A nanobody against a putative quinol monooxygenase from Exiguobacterium

The starting design was a 120-residue nanobody that lay across a helical stretch of the target, a putative quinol monooxygenase from Exiguobacterium, with its CDR3 reaching toward the neighbouring strands.

Target sequence: MKMYALIGKLVTRSGNRDKLVSILSEAAKEVGGIAGCEAYRVHVSLDEPDTVFVYEVWKSEETHQASLTIPEVKAYIDQARPILENVERIATLELRS

Starting nanobody: QVQLVESGGGLVQPGGSLRLSCAASGFTSSINFQSWVRQAPGEGFEWVSSISKRGKTVDGDSAKGRFTTSRDDAKNTLYLQMSNLQPEDTGVYYCATLNLKGEFDLDLSWGQGTQVTVSS

In silico complex, binder last:
């Protein structure tokens, strides 16, 4: 079974980085309990003051997509949306070791 | 908009079977992903199983070996065939559809649910 990983880059509206970190840290606790989620890690950029990276590992791409149909997950996304300037999936990865 | 109507729930004895249906109408061509999700009394939502636009199914732990998700594209209808039902399977079963427009731009629809009750 080959695990599916992704790295997302989230740029906040100026001054909102720590608020985004708070929202995503709460999401990480909920998402980490979902069947098929192996990792959900929130990182702040050391180079860009309003930038957050999220590293996620799932048993499959489909389990990641299935998580998005869960109301609690959507609620966290809705909380984050107003403070975001840009969101980009910068890598999708297949775990090999 | 996508409208969803679940049906097929009811009262069954342990070990019994049910087939749930979810009829979709409206702008169904935009659906990327479909799921069955359930909620037992006093509990949060539990993901049951999903099917992708291309027809690949993935199952949660509670569904493996007992439940089969399928879809009839001609009828825009999602099915959940449940077998060997146990009291723990009691709850309201919802179908959900996802149109993923962007990373954080989700168009999620779900129906009113259908009650499944498995007598102890």
């Amino acid at each position: 079974m080959k695990m599916y990983a992704l790295i997302g880059k989230l740029v906040t509206r100026s001054g909102n980085r720590d608020k985004l970190v708070s929202i995503l840290s709460e999401a990480a606790k909920e998402v980490g309990g979902i069947a098929g989620c192996e990792a959900y890690r929130v990182h702040v950029s050391l180079d860009e003051p309003d930038t957050v990276f999220v590293y996620e590992v799932w048993k499959s791409e489909e389990t990641h997509q299935a998580s998005l149909t869960i109301p609690e997950v959507k609620a966290y996304i809705d909380q984050a949306r107003p403070i975001l300037e840009n969101v980009e999936r910068i890598a999708t990865l297949e775990l090999r070791s | 908009q996508v409208q969803l109507v679940e049906s097929g729930g009811g009262l069954v004895q342990p070990g019994g079977s049910l087939r749930l249906s979810c009829a979709a109408s409206g702008f169904t061509s935009s659906i990327n992903f479909q799921s069955w999700v359930r909620q037992a009394p006093g509990e949060g939502f539990e993901w049951v199983s999903s099917i992708s636009k291309r027809g690949k199914t993935v199952d949660g732990d509670s569904a493996k070996g007992r439940f089969t998700t399928s879809r009839d594209d001609a009828k825009n209808t999602l099915y959940l065939q449940m077998s060997n039902l146990q009291p723990e399977d009691t709850g309201v079963y919802y179908c959900a559809t996802l149109n993923l427009k962007g990373e954080f731009d989700l168009d999620l629809s779900w129906g009113q649910g259908t009650q499944v009750t498995v007598s102890s």

Numbering is sequential along each chain, not by an antibody scheme. The binder's CDR1, CDR2 and framework residues Phe45, Trp47 and Trp110 met the target between Glu62 and Pro71, while CDR3 ran from the target's Leu68 and Thr69 past Ile77 to Val87 and Arg89. All structures and changes in binding described here were computed from modelled interfaces, and none was measured.

Round 1. The first substitution was phenylalanine 33 to leucine in CDR1, where the ring had rested on the target's Glu62, Gln65 and Ala66. Predicted affinity increased greatly, making this the current lead. Leucine kept the same partners, and the binder's Phe45 gained a backbone hydrogen bond to target Glu72, though some CDR3 contacts were lost. The smaller side chain may have let the binder sit more comfortably against the helix.

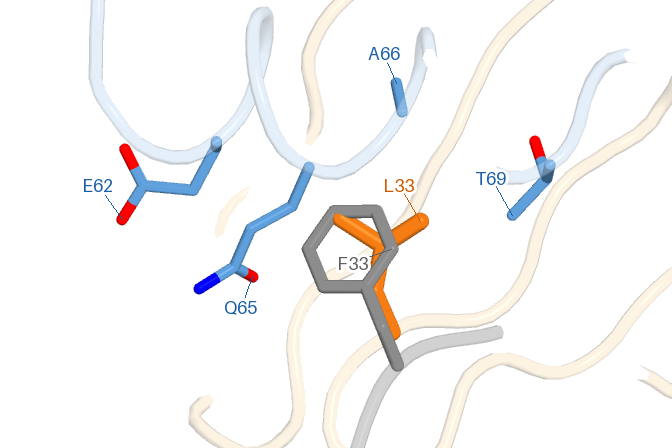
Phenylalanine 33 to leucine near target Glu62, Gln65 and Ala66, with the old side chain gray, the new one orange and target residues blue. These views use one predicted model apiece and draw its polar contacts as dashes; only those that persist from model to model count as bonds in the text.

Round 2. In CDR3, phenylalanine 104 to methionine replaced a ring that lay against target Val87. Predicted affinity was essentially unchanged, and phenylalanine stayed. Methionine touched Ile77, Leu84 and Val87, with a backbone hydrogen bond to Arg81, so this greasy patch seemed to accept either hydrophobic residue.

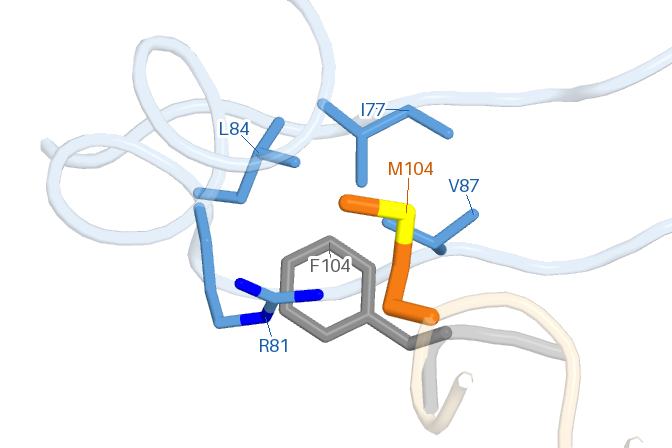
Phenylalanine 104 to methionine, with target Ile77, Arg81, Leu84 and Val87.

Round 3. Next door, glutamate 103 to tyrosine removed a salt bridge with target Arg89. Predicted affinity increased, and the variant became the current lead. The tyrosine spread over Leu6, Gly8, Leu10, Val87 and Arg89 and hydrogen-bonded to Glu56. Covering these largely nonpolar strands while satisfying a polar partner was probably worth more than the ion pair.

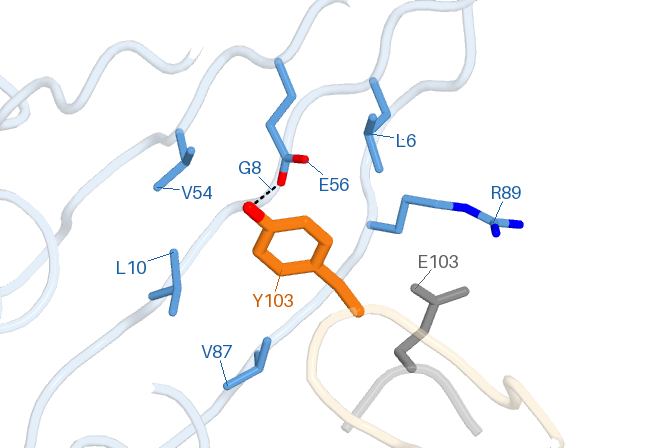
Glutamate 103 to tyrosine, with target Leu6, Gly8, Leu10, Glu56, Val87 and Arg89.

Round 4. Serine 35 to glutamate altered a CDR1 residue that sat against target Thr69 and hydrogen-bonded to it. Predicted affinity decreased sharply, so serine was kept. The variant could not be placed reliably on the target; presumably a larger, charged group was hard to accommodate there.

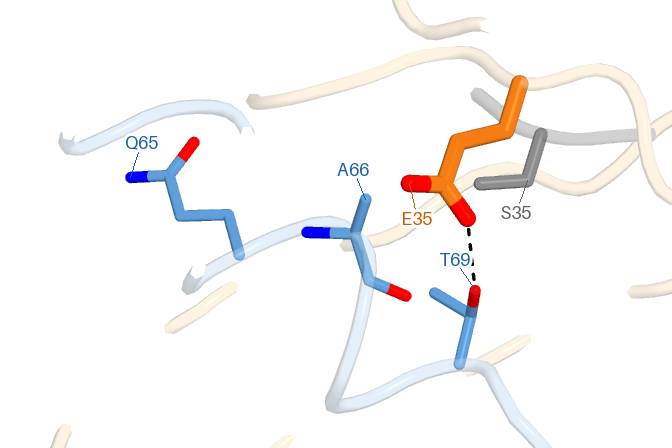
Serine 35 to glutamate, with target Gln65, Ala66 and Thr69.

Round 5. At the base of CDR3, alanine 96 to phenylalanine changed another residue in contact with target Thr69. A large decrease in predicted affinity ruled it out. No trustworthy binding geometry emerged, and the likeliest explanation was too little room for a ring.

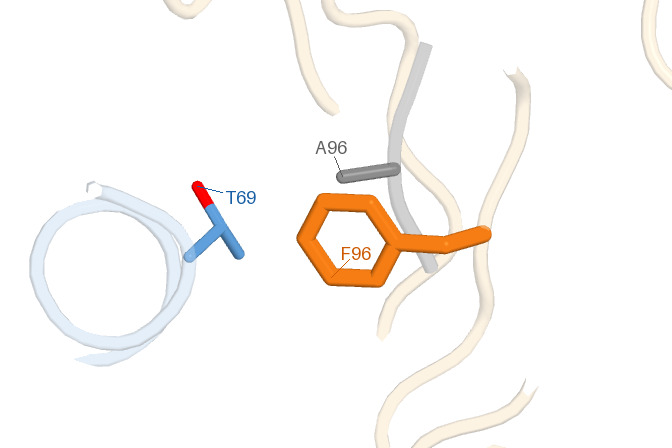
Alanine 96 to phenylalanine beside target Thr69.

Round 6. Alanine 96 to threonine revisited the same contact with target Thr69. Predicted affinity held about level, and alanine remained. The threonine only grazed Thr69, and the binder lost its hydrogen bonds from Ser35 to Thr69 and from Phe45 to Glu72. The site apparently tolerated a modest enlargement, and those bonds did not appear indispensable.

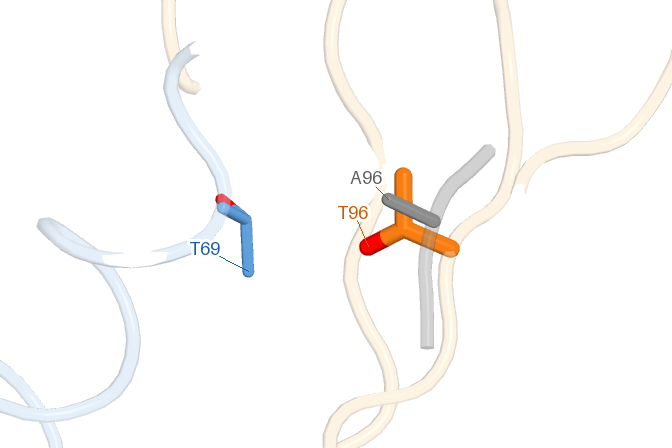
Alanine 96 to threonine beside target Thr69.

Round 7. Tyrosine 103 to valine exchanged the residue that covered the target's strands and bonded to Glu56. The result was a steep decrease in predicted affinity, and tyrosine was retained. Valine reached only Val87 and Arg89, leaving Leu6, Gly8, Leu10 and Glu56 behind. Hydrophobicity without length or a hydroxyl seemed insufficient.

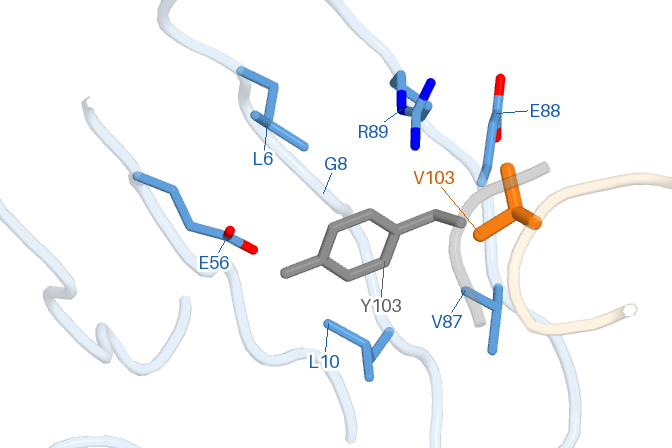
Tyrosine 103 to valine, with target Leu6, Gly8, Leu10, Glu56, Val87 and Arg89.

Round 8. Late in CDR3, leucine 108 to glutamate replaced a side chain lying against target Thr69 and Lys74. Predicted affinity decreased heavily, and the substitution was dropped. Glutamate formed a salt bridge with Lys74 but lost the packing on Thr69, as did the binder's Ser35. The charge pair probably could not repay the loss of close nonpolar contact.

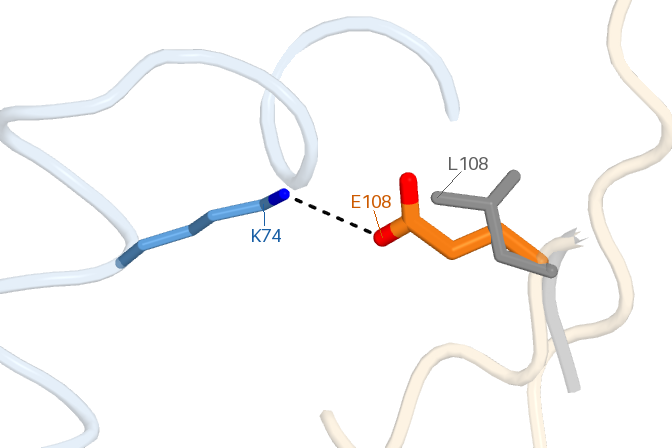
Leucine 108 to glutamate near target Lys74, with the old binder laid onto the new pose.

Round 9. Serine 35 to aspartate returned to the hydrogen-bonding partner of target Thr69. Here too predicted affinity decreased greatly, and serine stayed. As with glutamate, the complex could not be modelled with confidence. Since shortening the acid did not help, the charge itself was a likely problem, although both acids are also bulkier than serine.

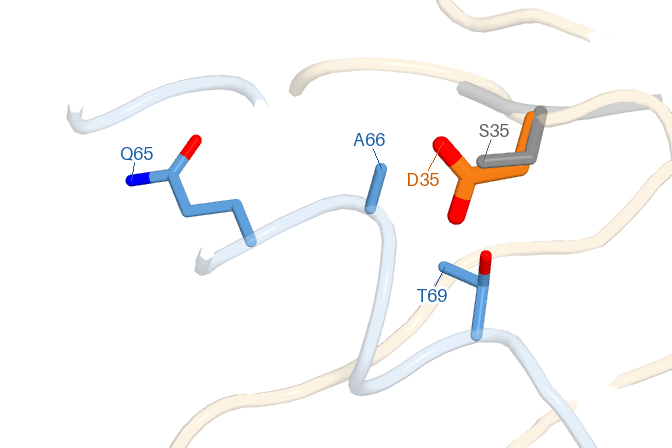
Serine 35 to aspartate near target Gln65, Ala66 and Thr69, with the variant laid onto the earlier design's pose.

Round 10. Leucine 108 to methionine put a different nonpolar residue at the contact with target Thr69 and Lys74. Predicted affinity decreased by a wide margin, leaving the current lead in place. Methionine held Thr69 but not Lys74, and the hydrogen bonds from the binder's Ser35 and Phe45 disappeared. Those bonds had gone without penalty in round 6, so a poor fit of the long, flexible chain seemed the better explanation.

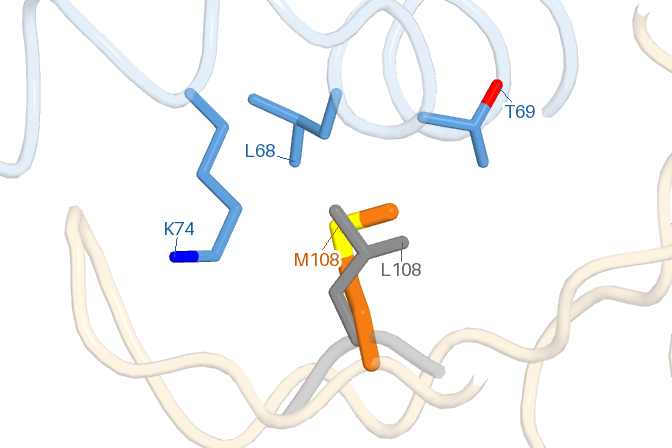
Leucine 108 to methionine, with target Leu68, Thr69 and Lys74.

Round 11. Leucine 108 to valine again changed the residue touching target Thr69 and Lys74. Predicted affinity increased, and this design took over as the current lead. Valine preserved both contacts, while the binder's Trp110 now met Thr69 and hydrogen-bonded to its backbone, and Leu106 reached Ile77. Phe104 lost its backbone bond to target Arg81. A compact, branched residue may have let its neighbours approach more closely.

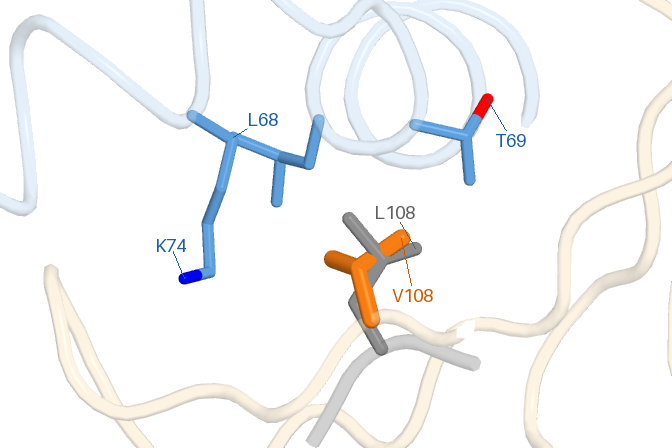
Leucine 108 to valine, with target Leu68, Thr69 and Lys74.

Round 12. Asparagine 32 to glutamine lengthened a CDR1 residue that just brushed target Gln65. Predicted affinity hardly moved, and asparagine was kept. Glutamine made equally slight contact, as might be expected at the rim of an interface, and the return of the bond from the binder's Phe104 to Arg81 brought no evident benefit.

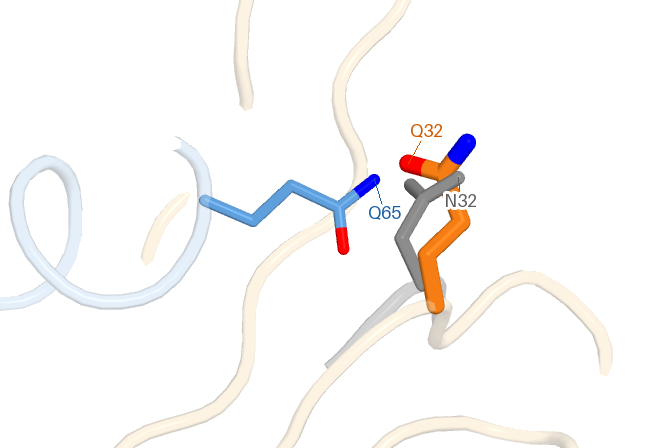
Asparagine 32 to glutamine beside target Gln65.

Round 13. In CDR2, serine 52 to arginine replaced a residue in marginal contact with target Glu62. A large decrease in predicted affinity followed, and the variant was set aside. Arginine made salt bridges with Glu61 and Glu62, but the binder's Ser35 left Thr69 and Phe45 lost its bond to Glu72. The bulky side chain may have shifted the binder, though similar losses were tolerated in round 6 and the contacts did not fully explain the result.

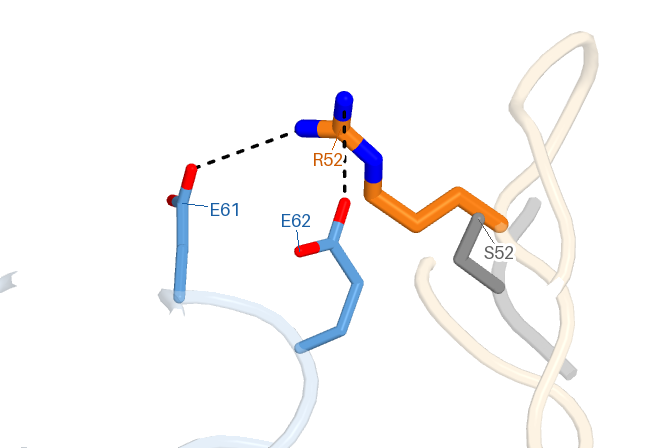
Serine 52 to arginine, with target Glu61 and Glu62.

Round 14. Asparagine 32 to methionine placed a nonpolar chain at the glancing contact with target Gln65. There was no appreciable change in predicted affinity, so the current lead stood. Methionine also scarcely reached Gln65, which suggested that this position contributed little whatever its polarity.

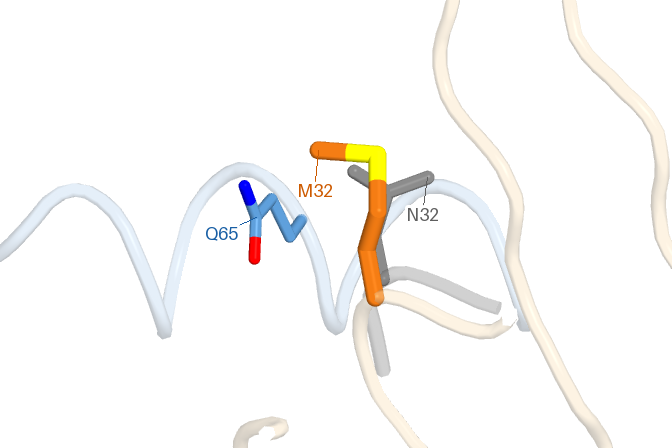
Asparagine 32 to methionine beside target Gln65.

Round 15. Tyrosine 103 to arginine swapped the ring lying across the target's strands, with its bond to Glu56, for a positive side chain. Predicted affinity decreased, and tyrosine again stayed. Arginine lay against Glu88 instead, and the binder's Phe104 lost contact with Leu10. Length alone apparently could not replace the ring and hydroxyl.

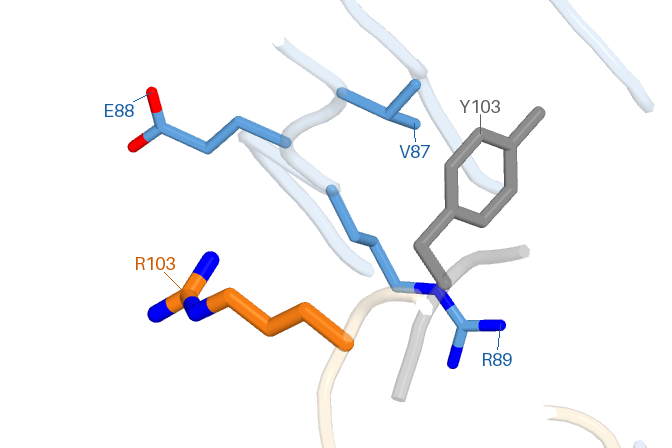
Tyrosine 103 to arginine near target Val87, Glu88 and Arg89, with the old binder laid onto the new pose.

Round 16. Leucine 98 to valine shortened a CDR3 residue resting on target Gln65 and Leu68. This decreased predicted affinity and was not carried forward. Valine touched Thr69 instead, while the binder's Val108 lost its own contact there. Leucine's extra reach was probably needed to span the helix surface.

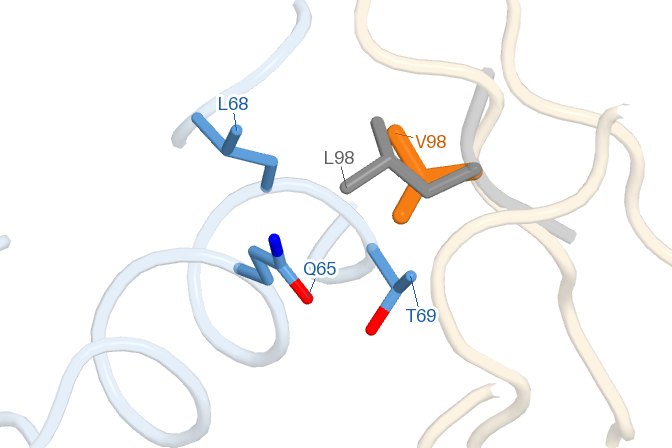
Leucine 98 to valine, with target Gln65, Leu68 and Thr69.

Round 17. Lysine 56 to histidine changed a CDR2 residue that lay along target Glu62 and formed a salt bridge with it. Predicted affinity stayed about the same, and lysine remained. Histidine made only faint contact with Glu62, implying that the salt bridge had added little.

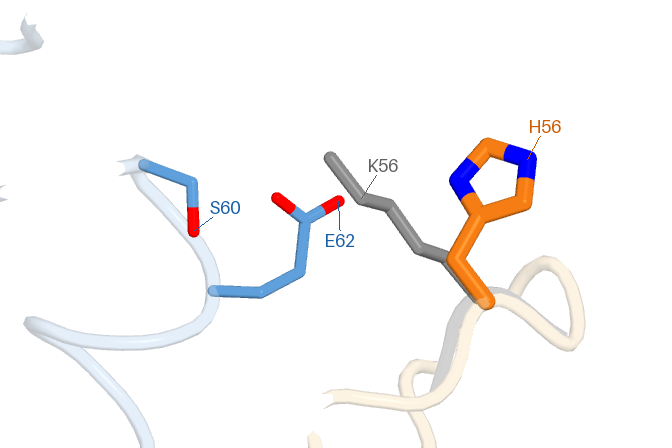
Lysine 56 to histidine, with target Ser60 and Glu62.

The best design was the one from round 11, combining phenylalanine 33 to leucine, glutamate 103 to tyrosine and leucine 108 to valine. Its interface was modelled with confidence, and its predicted affinity was far above that of the start.

Final nanobody: QVQLVESGGGLVQPGGSLRLSCAASGFTSSINLQSWVRQAPGEGFEWVSSISKRGKTVDGDSAKGRFTTSRDDAKNTLYLQMSNLQPEDTGVYYCATLNLKGYFDLDVSWGQGTQVTVSS

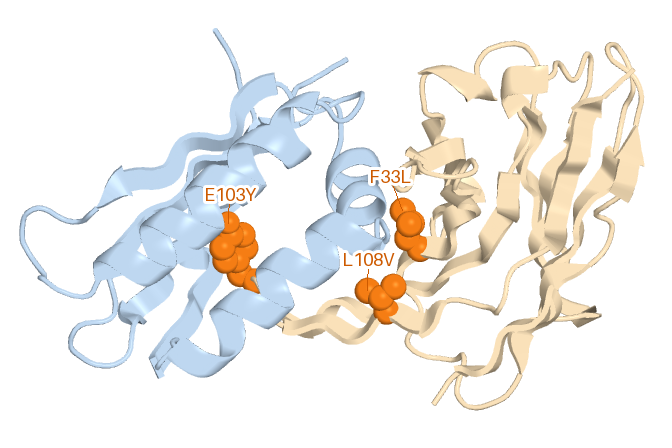
The final complex, with the target pale blue, the binder pale orange and side chains that differ from the start shown as orange spheres.

Overall, the predictions favored well-fitted, mostly nonpolar packing on two parts of this target. Along the helical stretch from Glu62 to Lys74, they favored leucine over phenylalanine at binder position 33, leucine's reach at 98, and compact valine at 108, with Trp110 close by. Around target Thr69 they favored small, uncharged residues, namely serine at 35 and alanine or threonine at 96. On the strands, tyrosine at 103 did best, covering the nonpolar surface and bonding to target Glu56, while position 104 took either phenylalanine or methionine. Positions 32 and 56 were indifferent to the changes tried.

The predictions argued against acids at 35, a ring at 96, glutamate or methionine at 108, arginine at 52, and valine at 98 or 103. They also gave little reason to chase the target's charges, since both substitutions that created salt bridges greatly decreased predicted affinity, while neither existing bridge proved necessary.